The target was the bacterial large ribosomal subunit protein bL21: MAYAVFKTGGKQYRVQAGDTIDVEKLSADVDSEVSFDEVLLVNDGSSTKVGAPVVDGATVKAKVVDQFRGKKVIAFKFKRRQGYHKTKGSRRHMTKLEITSIG

The starting binder was a 123-residue nanobody: QVQLVETGGGLVQAGGSLRLSCAASGSTSNIFLMGWFRQAPGKEREFVATILWSSGSTYYADSVKGRFTISRDNGKNMVYLQMHSLKPEDTAIYYCAALALKSGSQEVDSIYWGQGTQVTVSS

The site lay mostly on the target's strands. The binder's CDR3 ran along target residues Lys11 to Arg14 and reached Asp19 and Ile21. CDR1 met Tyr3, Val5, Arg14 and Leu41, while CDR2 lay mainly against Thr48 to Val50. Numbering is sequential along each chain, rather than by antibody convention.

All structures and effects on binding were computed, and none was tested experimentally. Every substitution was in the binder, and each mutant was built from, and compared with, the running best.

## Mutant 1

We began with p.Phe32Ala + p.Thr58Pro. Phe32, in CDR1, rested on the target's Tyr3, Val5 and Arg14; Thr58, in CDR2, had no lasting contact. The mutant was predicted to be a much weaker hit than the starting design. It had no reliable pose, and either substitution could have been responsible.

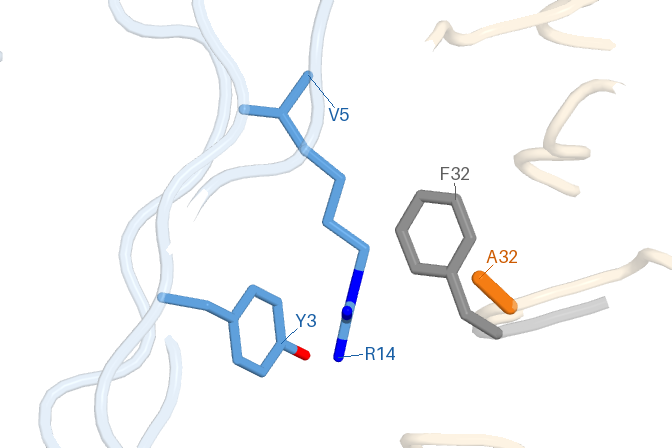
Position 32 in p.Phe32Ala beside target Tyr3, Val5 and Arg14, with the old side chain gray, the new one orange and target residues blue. Dashes in these pictures mark polar contacts in a single prediction; the text counts only contacts that most of the models share.

## Mutant 2

Next came p.Phe32Ala alone, removing the ring from those same three target residues. The predicted outcome was a large loss of affinity. Again no pose could be trusted, so this substitution was damaging by itself, probably because a methyl group could not cover the surface the ring had covered.

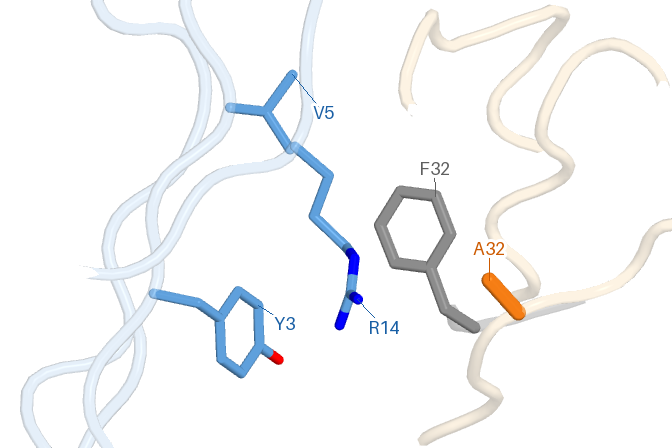
The p.Phe32Ala substitution with target Tyr3, Val5 and Arg14.

## Mutant 3

In CDR3 we had p.Gln106Asn + p.Val108Leu. Gln106 paired backbone to backbone with target Arg14, hydrogen-bonded to Asp19 and touched Ile21. Val108 paired with the backbone of target Gln12 and lay against Gln12 and Tyr13. Predicted binding was better than that of the running best, and both substitutions were kept.

The old contacts survived. Asn106 added another hydrogen bond to the Arg14 backbone, and Leu108 also reached Val5 and Arg14. A shorter amide and a longer hydrophobic side chain may each have fitted more snugly, but their effects were not separated.

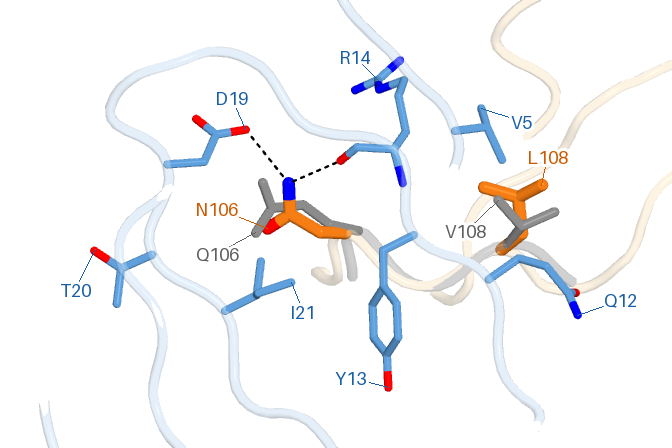
The p.Gln106Asn + p.Val108Leu pair with target Val5, Gln12 to Arg14, and Asp19 to Ile21.

## Mutant 4

Also in CDR3 was p.Leu108Val + p.Ile111Leu. Leu108 touched target Val5 and Gln12 to Arg14, while Ile111 only grazed Leu40. Modelled affinity decreased relative to the running best. Val108 kept its backbone pairing but lost Val5 and Arg14, and Leu111 made no lasting contact. That suggested leucine's reach mattered at 108, although position 111 may have contributed.

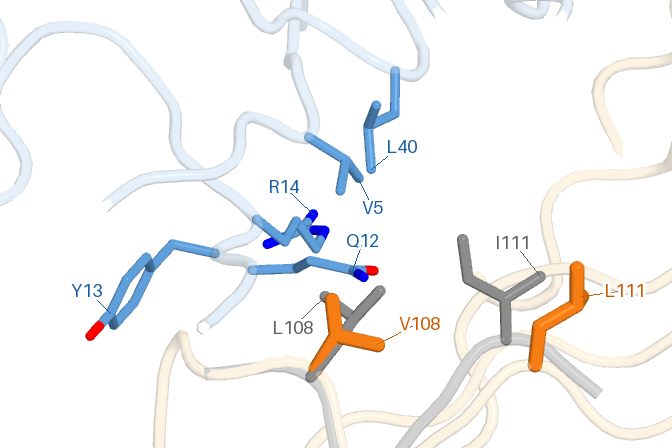
The p.Leu108Val + p.Ile111Leu pair with target Val5, Gln12, Tyr13, Arg14 and Leu40.

## Mutant 5

Then came p.Phe32Tyr + p.Tyr59Asn. In the running best, Phe32 touched target Arg14, and Tyr59 of CDR2 touched Gly45. The pair was expected to make the binder inferior. No dependable pose emerged; the added hydroxyl at 32 or the lost ring at 59 might have been the cause.

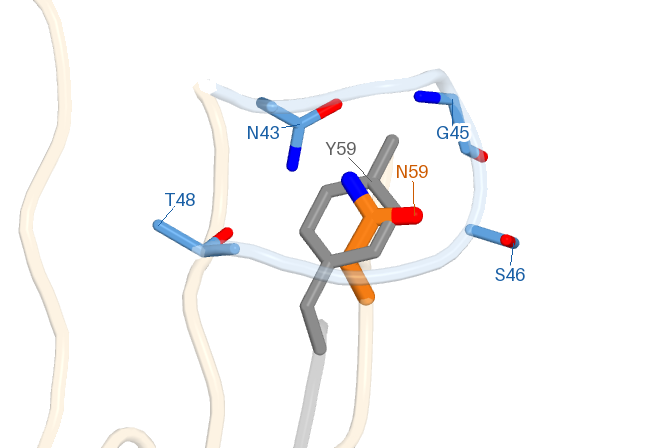
The p.Tyr59Asn substitution with target Asn43, Gly45, Ser46 and Thr48.

## Mutant 6

With p.Leu52Pro + p.Gly104Tyr, we moved to the margins: Leu52 in CDR2 brushed target Tyr3, and Gly104 in CDR3 had no lasting contact. This was predicted to be a much stronger hit, and it became the running best.

Neither new residue held a steady contact, so direct packing did not explain the gain. The binder's Ser57, however, acquired a hydrogen bond to the backbone of target Ser46. Adding proline or removing glycine restricts a backbone, so either substitution might have steadied its loop.

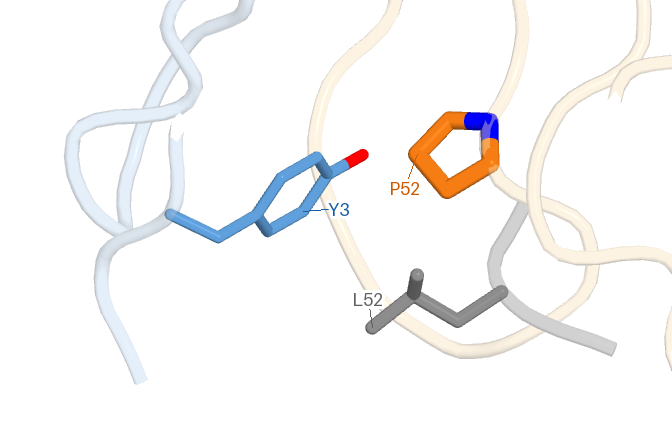
The p.Leu52Pro substitution with target Tyr3.

## Mutant 7

Next was p.Phe32Val + p.Glu107Gln. Phe32 lay on target Tyr3, Val5 and Arg14, and Glu107 of CDR3 lay against Lys11 and Tyr13. The prediction was a large loss of affinity. No convincing pose remained. Losing the ring, or the negative charge near Lys11, could have accounted for that.

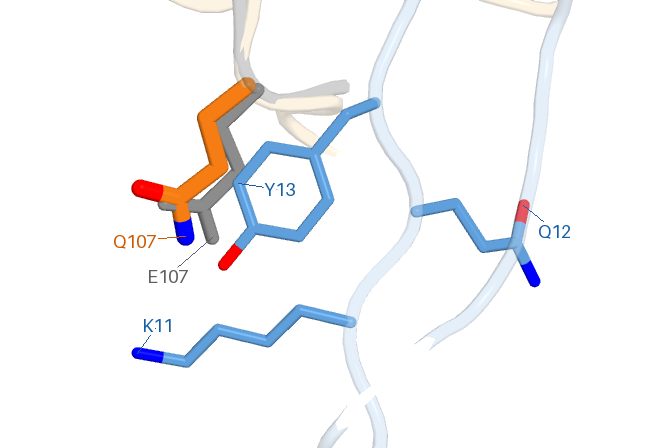
The p.Glu107Gln substitution with target Lys11, Gln12 and Tyr13.

## Mutant 8

In p.Ser57Thr + p.Asn106Thr, both old residues were hydrogen-bonding partners: Ser57 with the backbone of target Ser46, and Asn106 with Arg14 and Asp19. Computed binding was worse than that of the running best.

Thr57 kept its bond and added packing against Ser46. Thr106 retained the backbone pairing and the Ile21 contact, but lost the Asp19 bond and the additional Arg14 bond. The binder's Leu33 also left target Leu41. The missing amide seemed the likeliest cause, though it was not isolated.

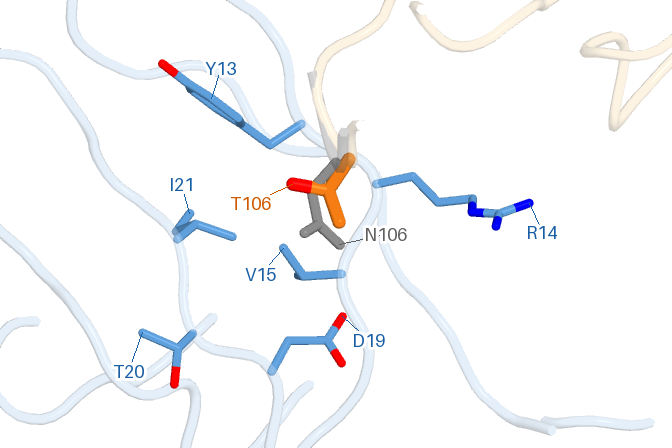
The p.Asn106Thr substitution with target Tyr13 to Val15 and Asp19 to Ile21.

## Mutant 9

The single substitution p.Thr50Asn replaced a CDR2 residue that only skimmed target Thr48 and Val50. Predicted affinity increased, and this mutant became the running best.

Asn50 hydrogen-bonded to the Thr48 backbone. The binder's Ser57 traded its earlier bond for backbone pairing and another hydrogen bond with target Ser46. Its Leu33 shifted from target Leu41 to Thr48, and its Phe32 lost target Val5. The amide apparently reached a backbone group that threonine could not, reseating this side of the interface.

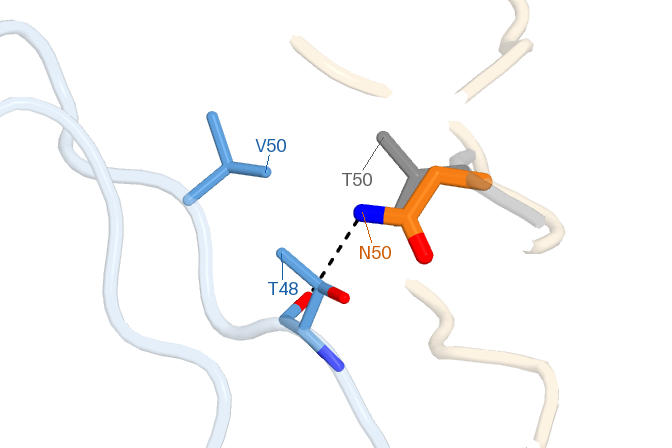
The p.Thr50Asn substitution with target Thr48 and Val50.

## Mutant 10

We then had p.Phe32Val alone, where the ring now touched target Tyr3 and Arg14. It was expected to make the binder far inferior to the running best. The model found no credible pose. Hydrophobicity alone was evidently insufficient; valine probably lacked the ring's reach and flat face.

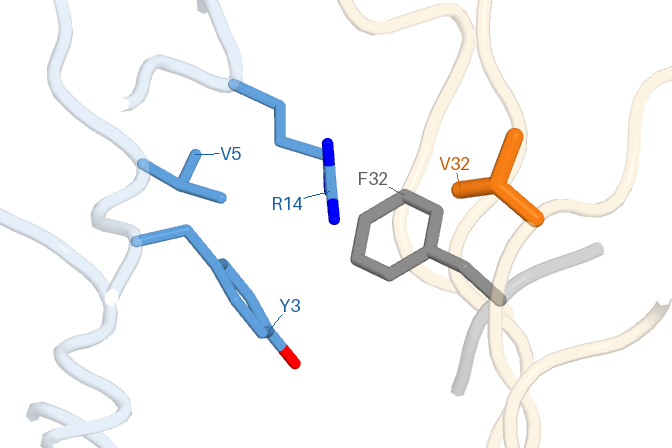
The p.Phe32Val substitution with target Tyr3, Val5 and Arg14.

## Mutant 11

In p.Phe32Tyr + p.Pro52Val, Phe32 had those same partners, while Pro52 just brushed target Ser46. This was predicted to be a much weaker hit. Its placement was uncertain. The hydroxyl may have been awkward to accommodate, or CDR2 may have loosened without proline.

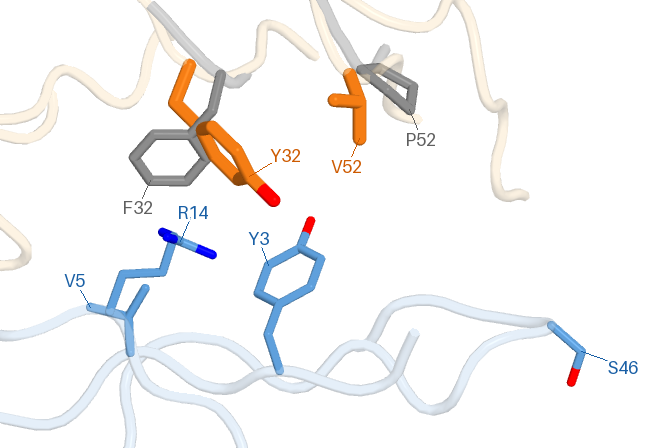
The p.Phe32Tyr + p.Pro52Val pair with target Tyr3, Val5, Arg14 and Ser46.

## Mutant 12

Next, p.Phe32Tyr + p.Leu108Asn altered the ring beside target Tyr3 and Arg14, and the leucine against Val5, Gln12 and Tyr13. The predicted outcome was a large loss of affinity. No reliable pose emerged. A polar amide plausibly suited leucine's greasy contacts poorly, but Tyr32 confounded that reading.

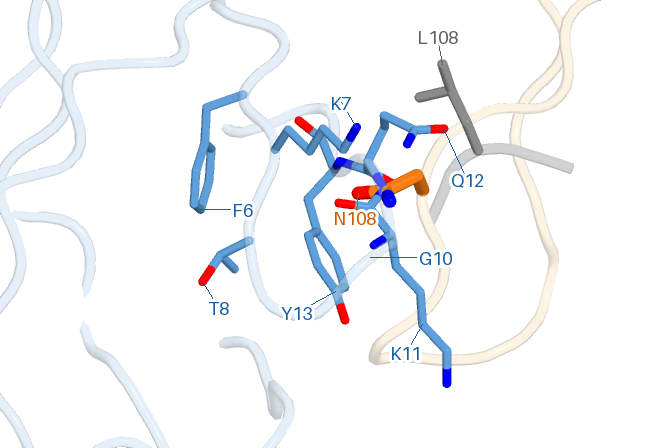
The p.Leu108Asn substitution, laid onto the earlier design's pose, near target Lys11, Gln12 and Tyr13.

## Mutant 13

With p.Asn106Asp, a carboxylate replaced the amide at the position that bonded to target Arg14 and Asp19 and touched Ile21. Modelled binding was far worse than that of the running best. No pose was convincing. Aspartate has nearly asparagine's shape, but its side chain cannot donate hydrogen bonds, and its charge probably repelled Asp19.

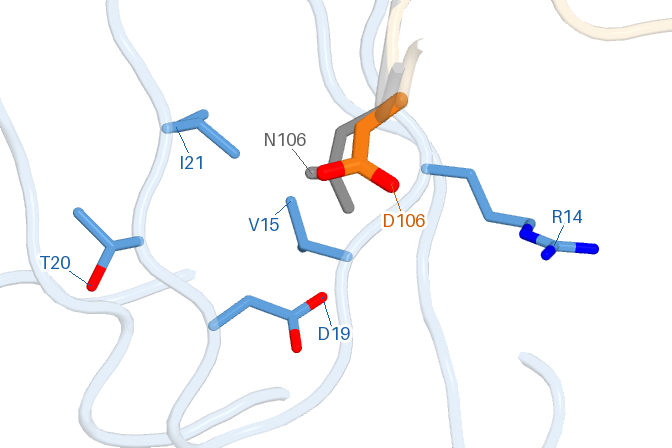
The p.Asn106Asp substitution with target Arg14, Val15 and Asp19 to Ile21.

## Mutant 14

In p.Phe32Tyr + p.Leu101Asp, both old residues leaned on target Arg14, Leu101 doing so from CDR3. Predicted affinity decreased sharply. The complex had no dependable pose. Aspartate might pair with arginine, but any such attraction apparently failed to offset the lost leucine packing, the added hydroxyl, or both.

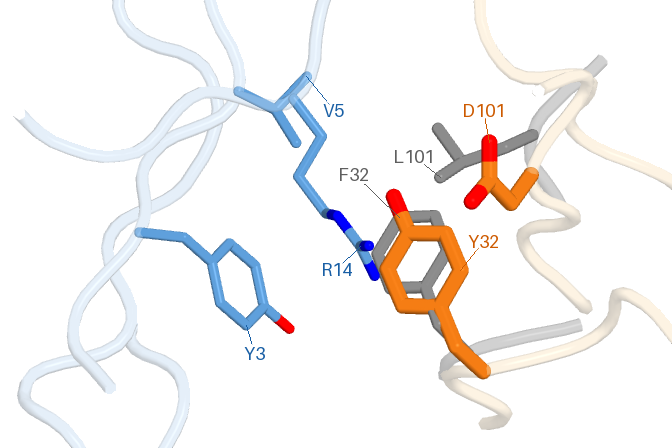
The p.Phe32Tyr + p.Leu101Asp pair, laid onto the earlier design's pose, with target Tyr3, Val5 and Arg14.

## Mutant 15

The pair p.Leu33Val + p.Leu101Val shortened two leucines, one in CDR1 against target Thr48 and one against Arg14. It was expected to make the binder far inferior.

Val101 still met Arg14, but Val33 left Thr48 and only grazed Leu41. The binder's Phe32 and Asn50 gained packing on target Val5 and Thr48, respectively. However, its Ser57 lost a bond to target Ser46 and contact with Ser47, and its Leu108 lost target Tyr13. One or both shorter side chains may have shifted the whole fit.

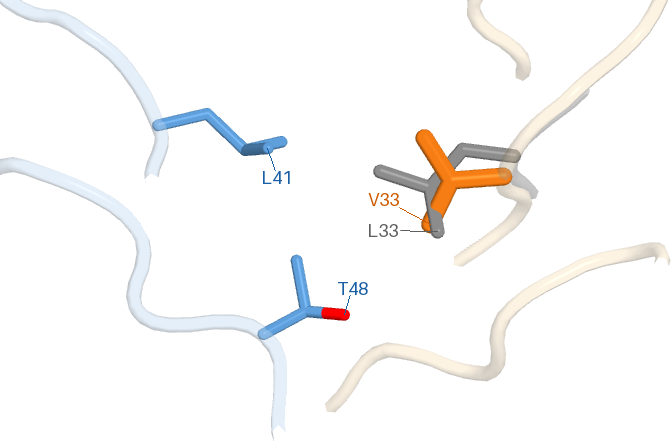
The p.Leu33Val substitution with target Leu41 and Thr48.

## Mutant 16

We returned to p.Phe32Ala, with the ring resting on target Tyr3 and Arg14. The mutant was predicted to be a much weaker hit than the running best. It had no trustworthy pose, suggesting that improvements elsewhere had not made the ring dispensable.

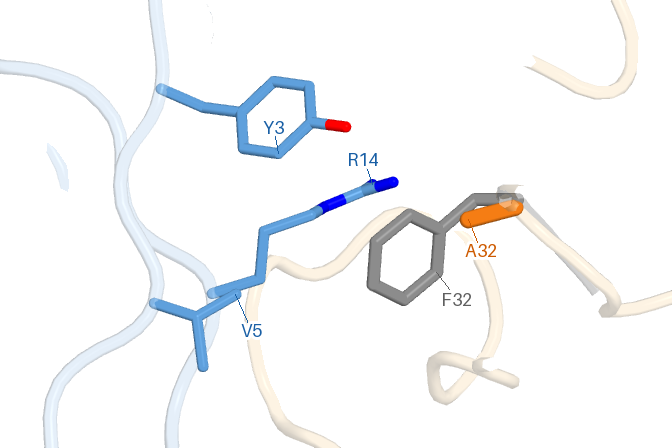
The p.Phe32Ala substitution, laid onto the earlier design's pose, with target Tyr3, Val5 and Arg14.

## What the predictions favored

The overall best was mutant 9, carrying p.Thr50Asn + p.Leu52Pro + p.Gly104Tyr + p.Gln106Asn + p.Val108Leu. Its modelled interface was confident, and its predicted binding was far better than at the start.

Its sequence was: QVQLVETGGGLVQAGGSLRLSCAASGSTSNIFLMGWFRQAPGKEREFVANIPWSSGSTYYADSVKGRFTISRDNGKNMVYLQMHSLKPEDTAIYYCAALALKSYSNELDSIYWGQGTQVTVSS

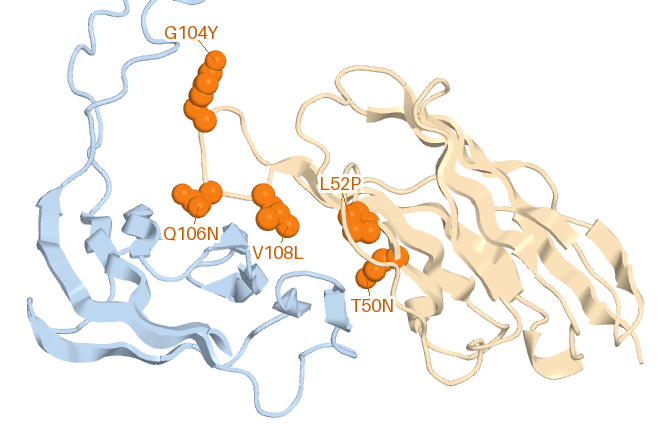
The final complex, with the target pale blue, the binder pale orange and side chains differing from the start as orange spheres.

The predictions favored a binder with phenylalanine at 32, against target Tyr3 and Arg14. In CDR3, they favored backbone pairing with target Gln12 and Arg14, a neutral amide at 106 beside Asp19, and leucine at 108 over Val5 and Tyr13. In CDR2, they favored Asn50 and Ser57 hydrogen-bonding to target Thr48 and Ser46. Pro52 and Tyr104 helped as a pair, for unclear reasons, and leucines at 33 and 101 were preferable to a pair of valines.

The clearest things to avoid were small side chains at binder position 32 and a negative charge at 106. Tyrosine at 32 also fared poorly every time, although it was never tried alone.